Scientist: What is the starting design, and how does it sit on its target, a HAD family phosphatase from Bacteroidales?

The target sequence is: MSQKIKNILFDLGGVIISLNKQEALNRFTAIGFPNIEDYLGEFRQEGIFLEYEEGKISPEGFYKEFRKLCGNDNIAAEDIDNGWLGFLAGIPPYKFELLKELRKKYKVYLLSNTNPSVIKWASSEAFSPEGLPIQAYFDKCYLSFEIGHAKPDREIFDFILADSGMIPSETLFLDDGKANIEIGKEIGFETCLVDQTEDLRKVFTDRDLL

The 65-residue starting minibinder is: SREERERLFEEIEERAREALFEAMRYVDDEFPDVLSEDEKFEIIAALYAAFRAFVRELRRILLGE

Here is the predicted structure of the unmutated complex.
Amino acid sequence: MSQKIKNILFDLGGVIISLNKQEALNRFTAIGFPNIEDYLGEFRQEGIFLEYEEGKISPEGFYKEFRKLCGNDNIAAEDIDNGWLGFLAGIPPYKFELLKELRKKYKVYLLSNTNPSVIKWASSEAFSPEGLPIQAYFDKCYLSFEIGHAKPDREIFDFILADSGMIPSETLFLDDGKANIEIGKEIGFETCLVDQTEDLRKVFTDRDLL
Amino acid sequence: SREERERLFEEIEERAREALFEAMRYVDDEFPDVLSEDEKFEIIAALYAAFRAFVRELRRILLGE
Repeated sequence: MSQKIKNILFDLGGVIISLNKQEALNRFTAIGFPNIEDYLGEFRQEGIFLEYEEGKISPEGFYKEFRKLCGNDNIAAEDIDNGWLGFLAGIPPYKFELLKELRKKYKVYLLSNTNPSVIKWASSEAFSPEGLPIQAYFDKCYLSFEIGHAKPDREIFDFILADSGMIPSETLFLDDGKANIEIGKEIGFETCLVDQTEDLRKVFTDRDLL
Repeated sequence: SREERERLFEEIEERAREALFEAMRYVDDEFPDVLSEDEKFEIIAALYAAFRAFVRELRRILLGE
């Protein structure tokens, strides 16, 4: 039996946006954050960084705690946000056209573990070569800090299923995180573990979805 | 004060951005058989252009640009 895909559910980092973790680490270190690697681990964030991602502290709360851990009350909020933007290595231009083409046939959603600092940038004209924000390219963006839960926690998936009405077996979920893909399989999504170095278009052409 | 005006600018911009995103979502969701995806994208782009024009005028009014 064949499955009919009606929805595409994209991760942001490592799928749409190419990531450069080392640049972010360098920027946070340069503005005085001690031991940033203890907070931005390979597989998960810790402490105030995790709380920010989960929406448990506000941007102002995050900046206050950041300054406290640096021992410097004078760090500008803009400099802290620029640290976050260090993660953003770029978006290959073809991906914007891919999103628009997919929306002609499917509902296209975003599910991202992210924070208000990154989304401020993504919600601006700097996001795309067309000068349009991320919201122009998706039917709905589901963001960890707005929902109050982060992948791979079941709760964020329960929220998006209830809100969107998407049926897992009719949804292709693309994520670069193995734990996220494993929970997606358990829920019943069709899944694709993405390698950000590969052409994302091949995911869809190989499945006869484009 | 200048600080109060800057805070007011940021607050109004944030509220306007939230309203913009609600309008974008409405366009995406509420007209499935009326609008093509190309037409939806055009309307969304027009909404964003209007928002940018608003923010530019708000900055002029509150902050003197």

Colleague: All structures and binding changes here are computed, not measured. On binder helix 2, F41, I44, A45 and Y48 cover a largely nonpolar target patch around L132, P133 and A136. Binder E37, D38 and R52 form salt bridges with target R103, K104 and E125, respectively. Helix 1 runs alongside, from target S123 to K140.

Scientist: Binder R25, in helix 1, lies near target K140. Does R25Q push affinity up or down?

Colleague: Up, by prediction, making this mutant the running best. Q25 hydrogen-bonds to the backbone of target D139, although binder F41 loses contact with target A136. The gain probably comes from trading repulsion between positive charges for a hydrogen bond.

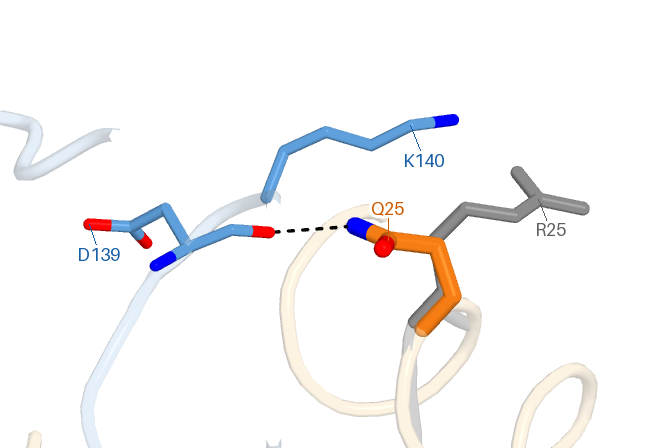
R25Q near target D139 and K140, with the old side chain gray, the new one orange and target residues blue. Each close-up shows one of several predicted models, with close polar atoms joined by dashes; the text goes by what most predictions agree on, which may be fewer bonds.

Scientist: Binder F21 rests against target S123 and Q135, D38 pairs with K104, F41 contacts K100, E130, L132 and Y137, and I44 meets A136. How does F21L+D38G+F41M+I44Q affect the bound state?

Colleague: It is predicted to be greatly destabilised, with no reliable placement of the binder. Losing aromatic packing and a salt bridge may explain that, but no single change can be blamed.

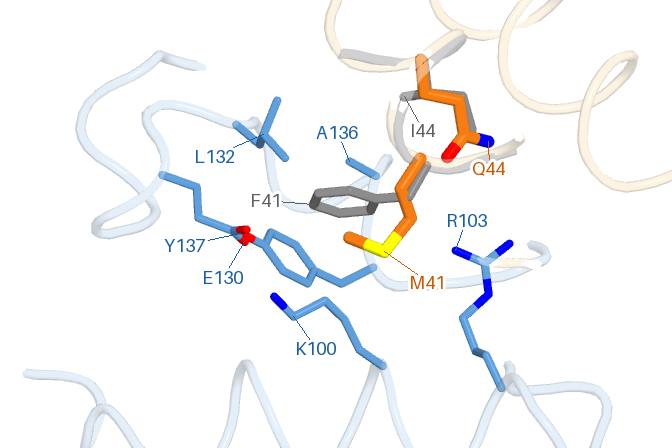
F41M+I44Q near target K100, L132, A136 and Y137.

Scientist: Binder R17 hydrogen-bonds to the backbone of target S123, while D38, A45 and R52 meet target K104, L132 and E125. After R17L+D38H+A45K+R52Y, is binding more or less avid?

Colleague: Far less avid, the prediction says, and the binder's position is uncertain. Lysine may fit poorly against the nonpolar L132, and histidine would not replace aspartate's negative charge.

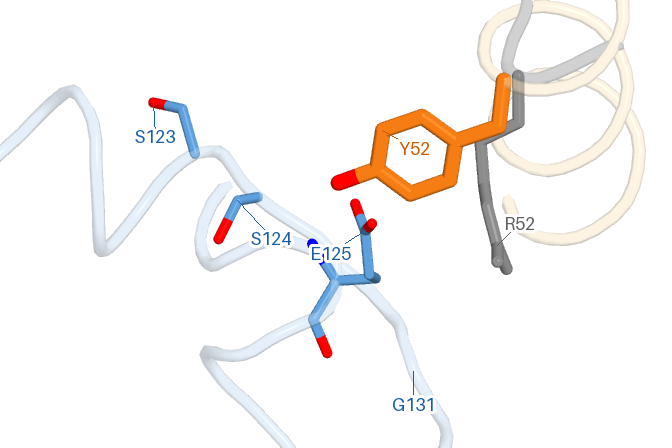
R52Y laid onto the earlier design's pose, near target S123, S124, E125 and G131.

Scientist: Binder Y48 hydrogen-bonds to target E125, both backbone and side chain, and lies against L132 and P133. I'd welcome your opinion on whether Y48W raises or lowers affinity.

Colleague: Neither, it seems: predicted affinity is about the same, so Y48 stays. Tryptophan keeps the packing, adds target S124 and bonds to the G131 backbone instead of E125. That looks like an even trade between large aromatics.

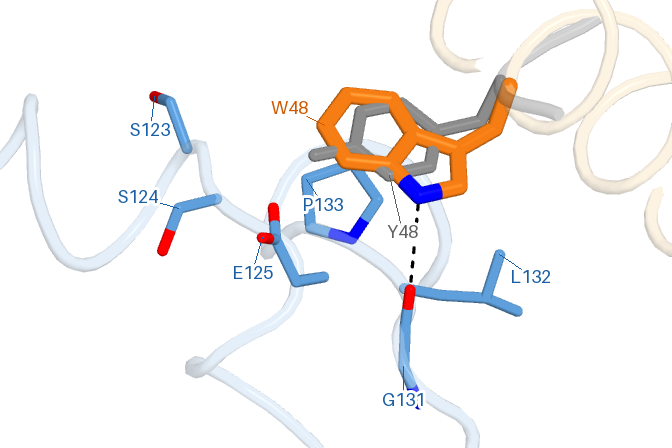
Y48W among target S124, E125, G131, L132 and P133.

Scientist: Binder D28 pairs with target R103 but sits near the acidic D139, and R52 leans on target E125. How would you characterise the impact of D28V+R52L on the bound state?

Colleague: The modelled bound state is stabilised, and both changes join R25Q in the running best. V28 rests against target D139, L52 only grazes E125, and binder F41 regains target A136. Relieving repulsion between acids may outweigh the lost salt bridge, though neither change is tested alone.

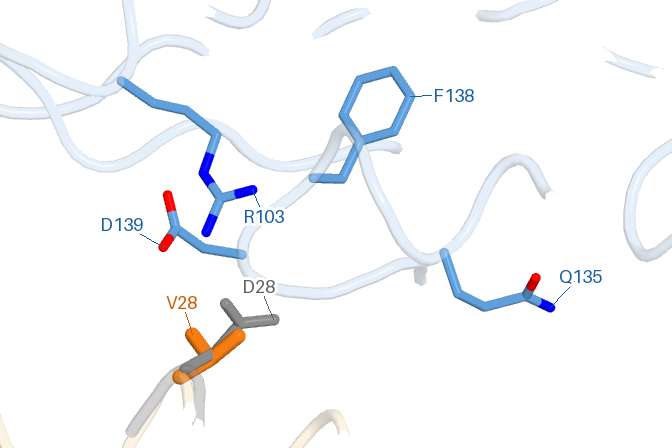
D28V near target R103 and D139.

Scientist: Binder F21 and F41 supply aromatic packing, Q25 bonds to target D139's backbone, and D38 pairs with target K104. Does F21H+Q25K+D38E+F41H bind more or less avidly?

Colleague: Much less avidly, as computed, with no dependable bound arrangement. Histidines may be too polar to replace those phenylalanines, and K25 could restore the repulsion with target K140.

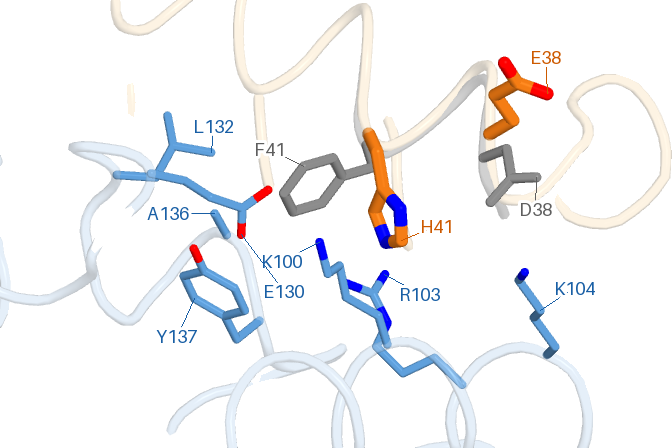
F41H+D38E laid onto the earlier design's pose, near target K100, K104, L132 and Y137.

Scientist: Q25K+Y48V replaces that same glutamine and the ring covering target E125, L132 and P133. Does affinity go up or down?

Colleague: Sharply down, in the prediction, and the new contacts cannot be trusted. Valine is probably too short to cover that loop, though the lysine's charge may also contribute.

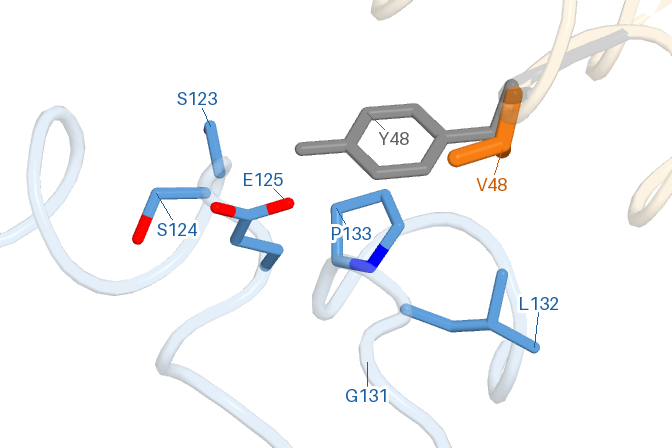
Y48V laid onto the earlier design's pose, near target E125, L132 and P133.

Scientist: Binder V28 sits against target D139. What does V28N do to the bound state?

Colleague: Its predicted stability is essentially unaltered, so V28 stays. N28 hydrogen-bonds to target R103, and binder Q25 now touches target K140. The new bond may merely offset the lost packing and the cost of taking an amide out of water.

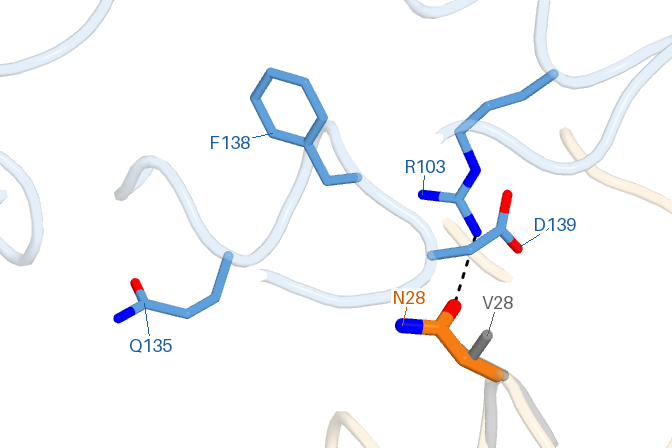
V28N near target R103 and D139.

Scientist: Binder R17 and Q25 bond to the target backbone, F21 meets target S123 and Q135, and L52 grazes E125. After R17T+F21R+Q25N+L52Y, is binding more or less avid?

Colleague: It is expected to be far less avid. The binder shifts, with Y52 bonding to target S123's backbone and touching E125 and P133, and Y48 reaching A136. However, binder positions 17, 21 and 25 make no lasting contact, V28 leaves target D139, and E37 loses its salt bridge. The gains on helix 2 apparently cannot repay loosening helix 1.

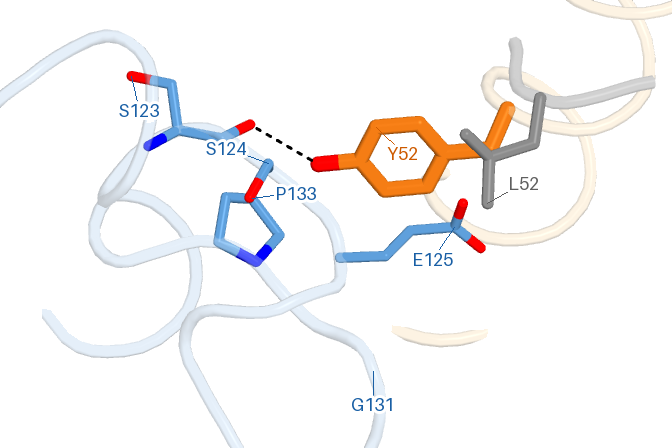
L52Y near target S123, E125 and P133.

Scientist: Binder F21 contacts target S123 and Q135, V28 meets D139, and Y48 and, marginally, L52 meet the E125 loop. How does F21L+V28H+Y48L+L52N affect the bound state?

Colleague: It is strongly destabilised in the prediction, with no clear binding geometry. Leucine keeps positions 21 and 48 hydrophobic, so perhaps ring shape matters too, but the other changes cloud that inference.

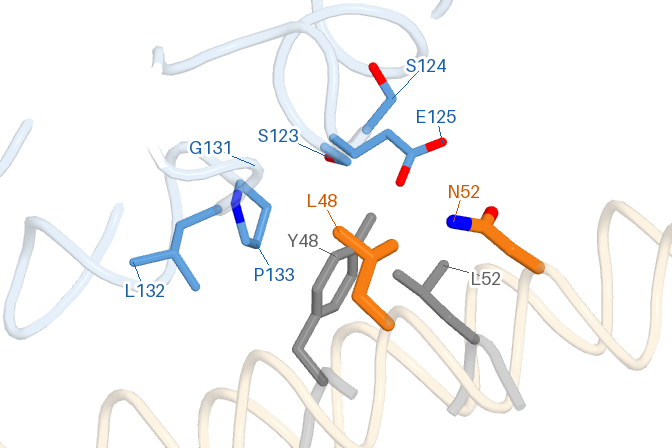
Y48L+L52N near target E125, L132 and P133.

Scientist: F21T+E37L+Y48I+L52N alters those same contacts at 21, 48 and 52, plus binder E37's salt bridge to target R103. Which way does affinity move?

Colleague: Predicted affinity goes far down, and no convincing complex emerges. Removing two rings and a charge pair together probably leaves too little to anchor the binder.

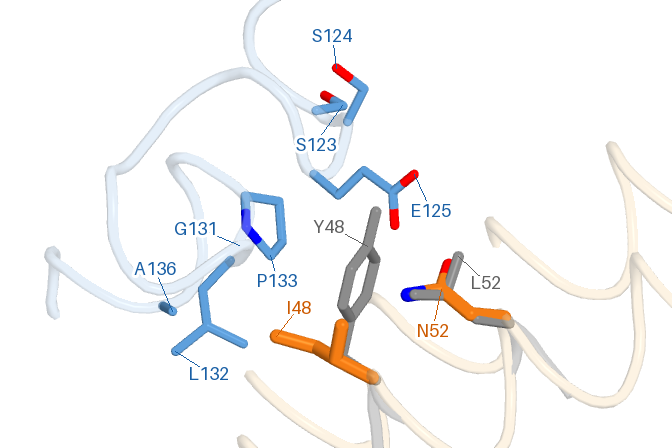
Y48I+L52N laid onto the earlier design's pose, near target E125, L132 and P133.

Scientist: Binder I44, in helix 2, touches target A136. How would you characterise the impact of I44Y on the bound state?

Colleague: The computed bound state is destabilised, so I44 stays. Y44 keeps A136 and hydrogen-bonds to target R103, while binder F21 gains target P133 and F41 loses A136. The larger ring may disturb its neighbours, but the contacts don't clearly explain the decline.

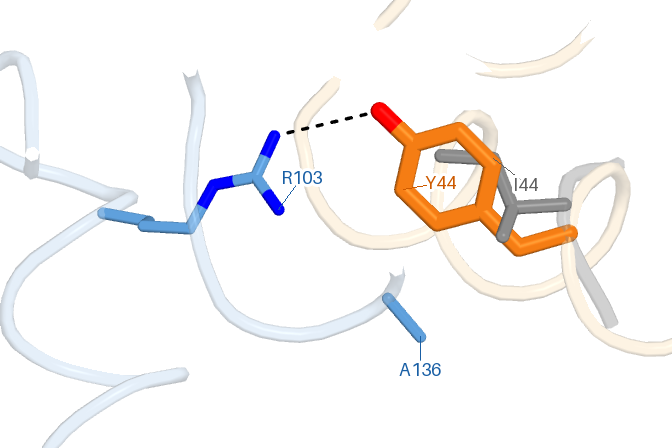
I44Y near target R103 and A136.

Scientist: Binder Q25 and V28 meet target D139, F21 meets S123 and Q135, and Y48 covers L132 and P133. Does F21S+Q25W+V28R+Y48I bind more or less avidly?

Colleague: Far less avidly, by prediction, without a credible docking position. Both original rings are gone, and R28 could repel target R103, though these effects can't be separated.

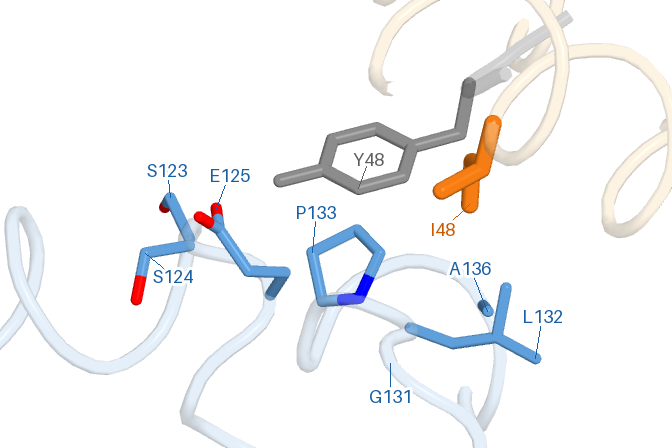
Y48I near target E125, L132 and P133.

Scientist: Binder E37 lies against target R103 and K104, pairing with R103 but also sitting near the acidic D139. Does E37I push affinity up or down?

Colleague: Down, as modelled, so E37 stays. Isoleucine retains the packing but cannot form the salt bridge. Although binder K40 also loses an unfavourable approach to target K107, the charge pair seems to matter more.

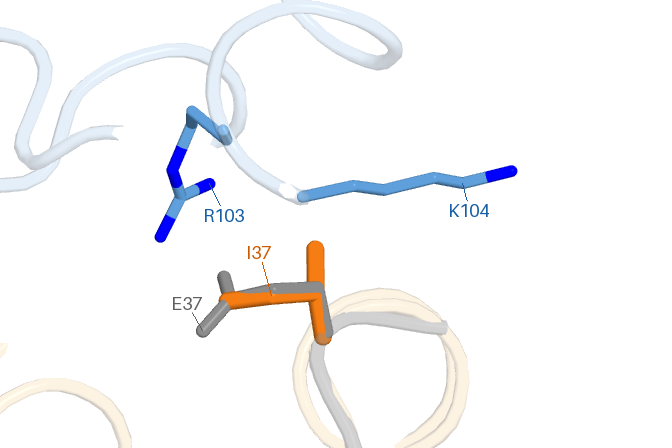
E37I near target R103 and K104.

Scientist: Binder V28 touches target D139, I44 touches A136, Y48 covers the E125 loop, and P32, in a binder loop, has no consistent contact. What does V28N+P32S+I44Y+Y48W do to the bound state?

Colleague: It is predicted to be stabilised, and this mutant becomes the running best. N28 hydrogen-bonds to target R103 and to D139's side chain and backbone. Y44 also bonds to R103, W48 bonds to target G131's backbone, and S32 just brushes K107. Binder M24 gains target Q135 and A136, F21 gains P133, and E37 no longer crowds D139, though F41 loses A136.

Individually, V28N and Y48W are neutral and I44Y is unfavourable, so the changes may cooperate to seat helix 1 more closely. P32S is never tested alone, so its share is unknown.

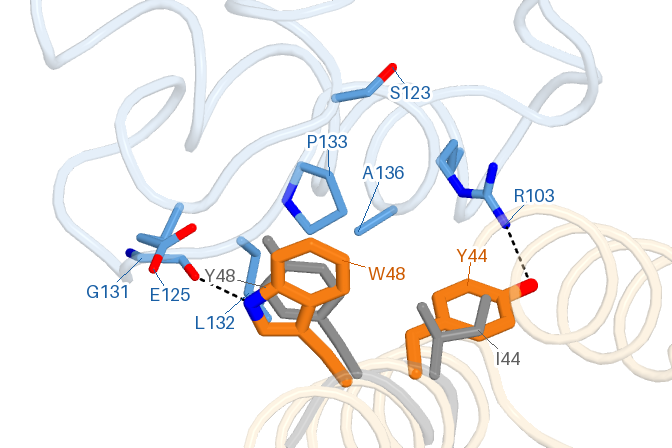
Y48W+I44Y near target R103, G131, L132, P133 and A136.

Scientist: Which design is best overall?

Colleague: That one, which is R25Q+D28N+P32S+I44Y+Y48W+R52L relative to the start. It is predicted to bind far better than the starting design, with a confidently modelled interface.

Its sequence is: SREERERLFEEIEERAREALFEAMQYVNDEFSDVLSEDEKFEIYAALWAAFLAFVRELRRILLGE

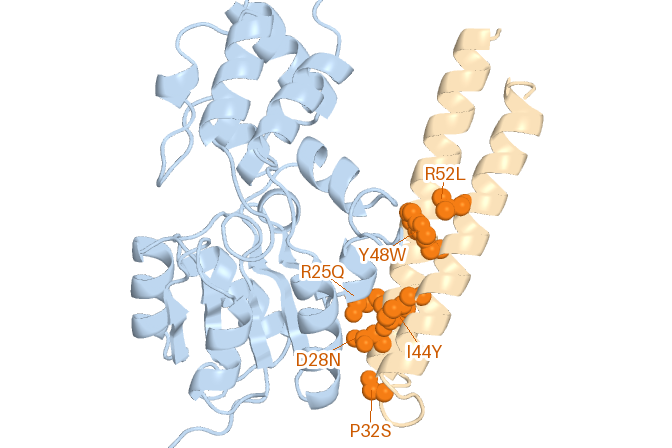
The whole final complex, target pale blue and binder pale orange, with side chains that differ from the start as orange spheres.

Scientist: What does this target want from a binder?

Colleague: The predictions favour an aromatic centre: binder F21 against target S123, P133 and Q135, F41 against L132 and Y137, and tyrosine or tryptophan at 48 over L132 and P133. A small A45 sits among them. At the edge, they favour an acid at binder position 37 for target R103, and neutral residues at 25 and 28, where target R103, D139 and K140 mix opposite charges. Amides can hydrogen-bond there without repelling either kind. The best design also keeps binder R17's backbone bond and D38's salt bridge, though neither is tested alone.

They argue against positive charge at 25, against Y44 without its accompanying changes, and against smaller or more polar replacements at 21, 41 and 48, although that last lesson rests entirely on mutants with several changes.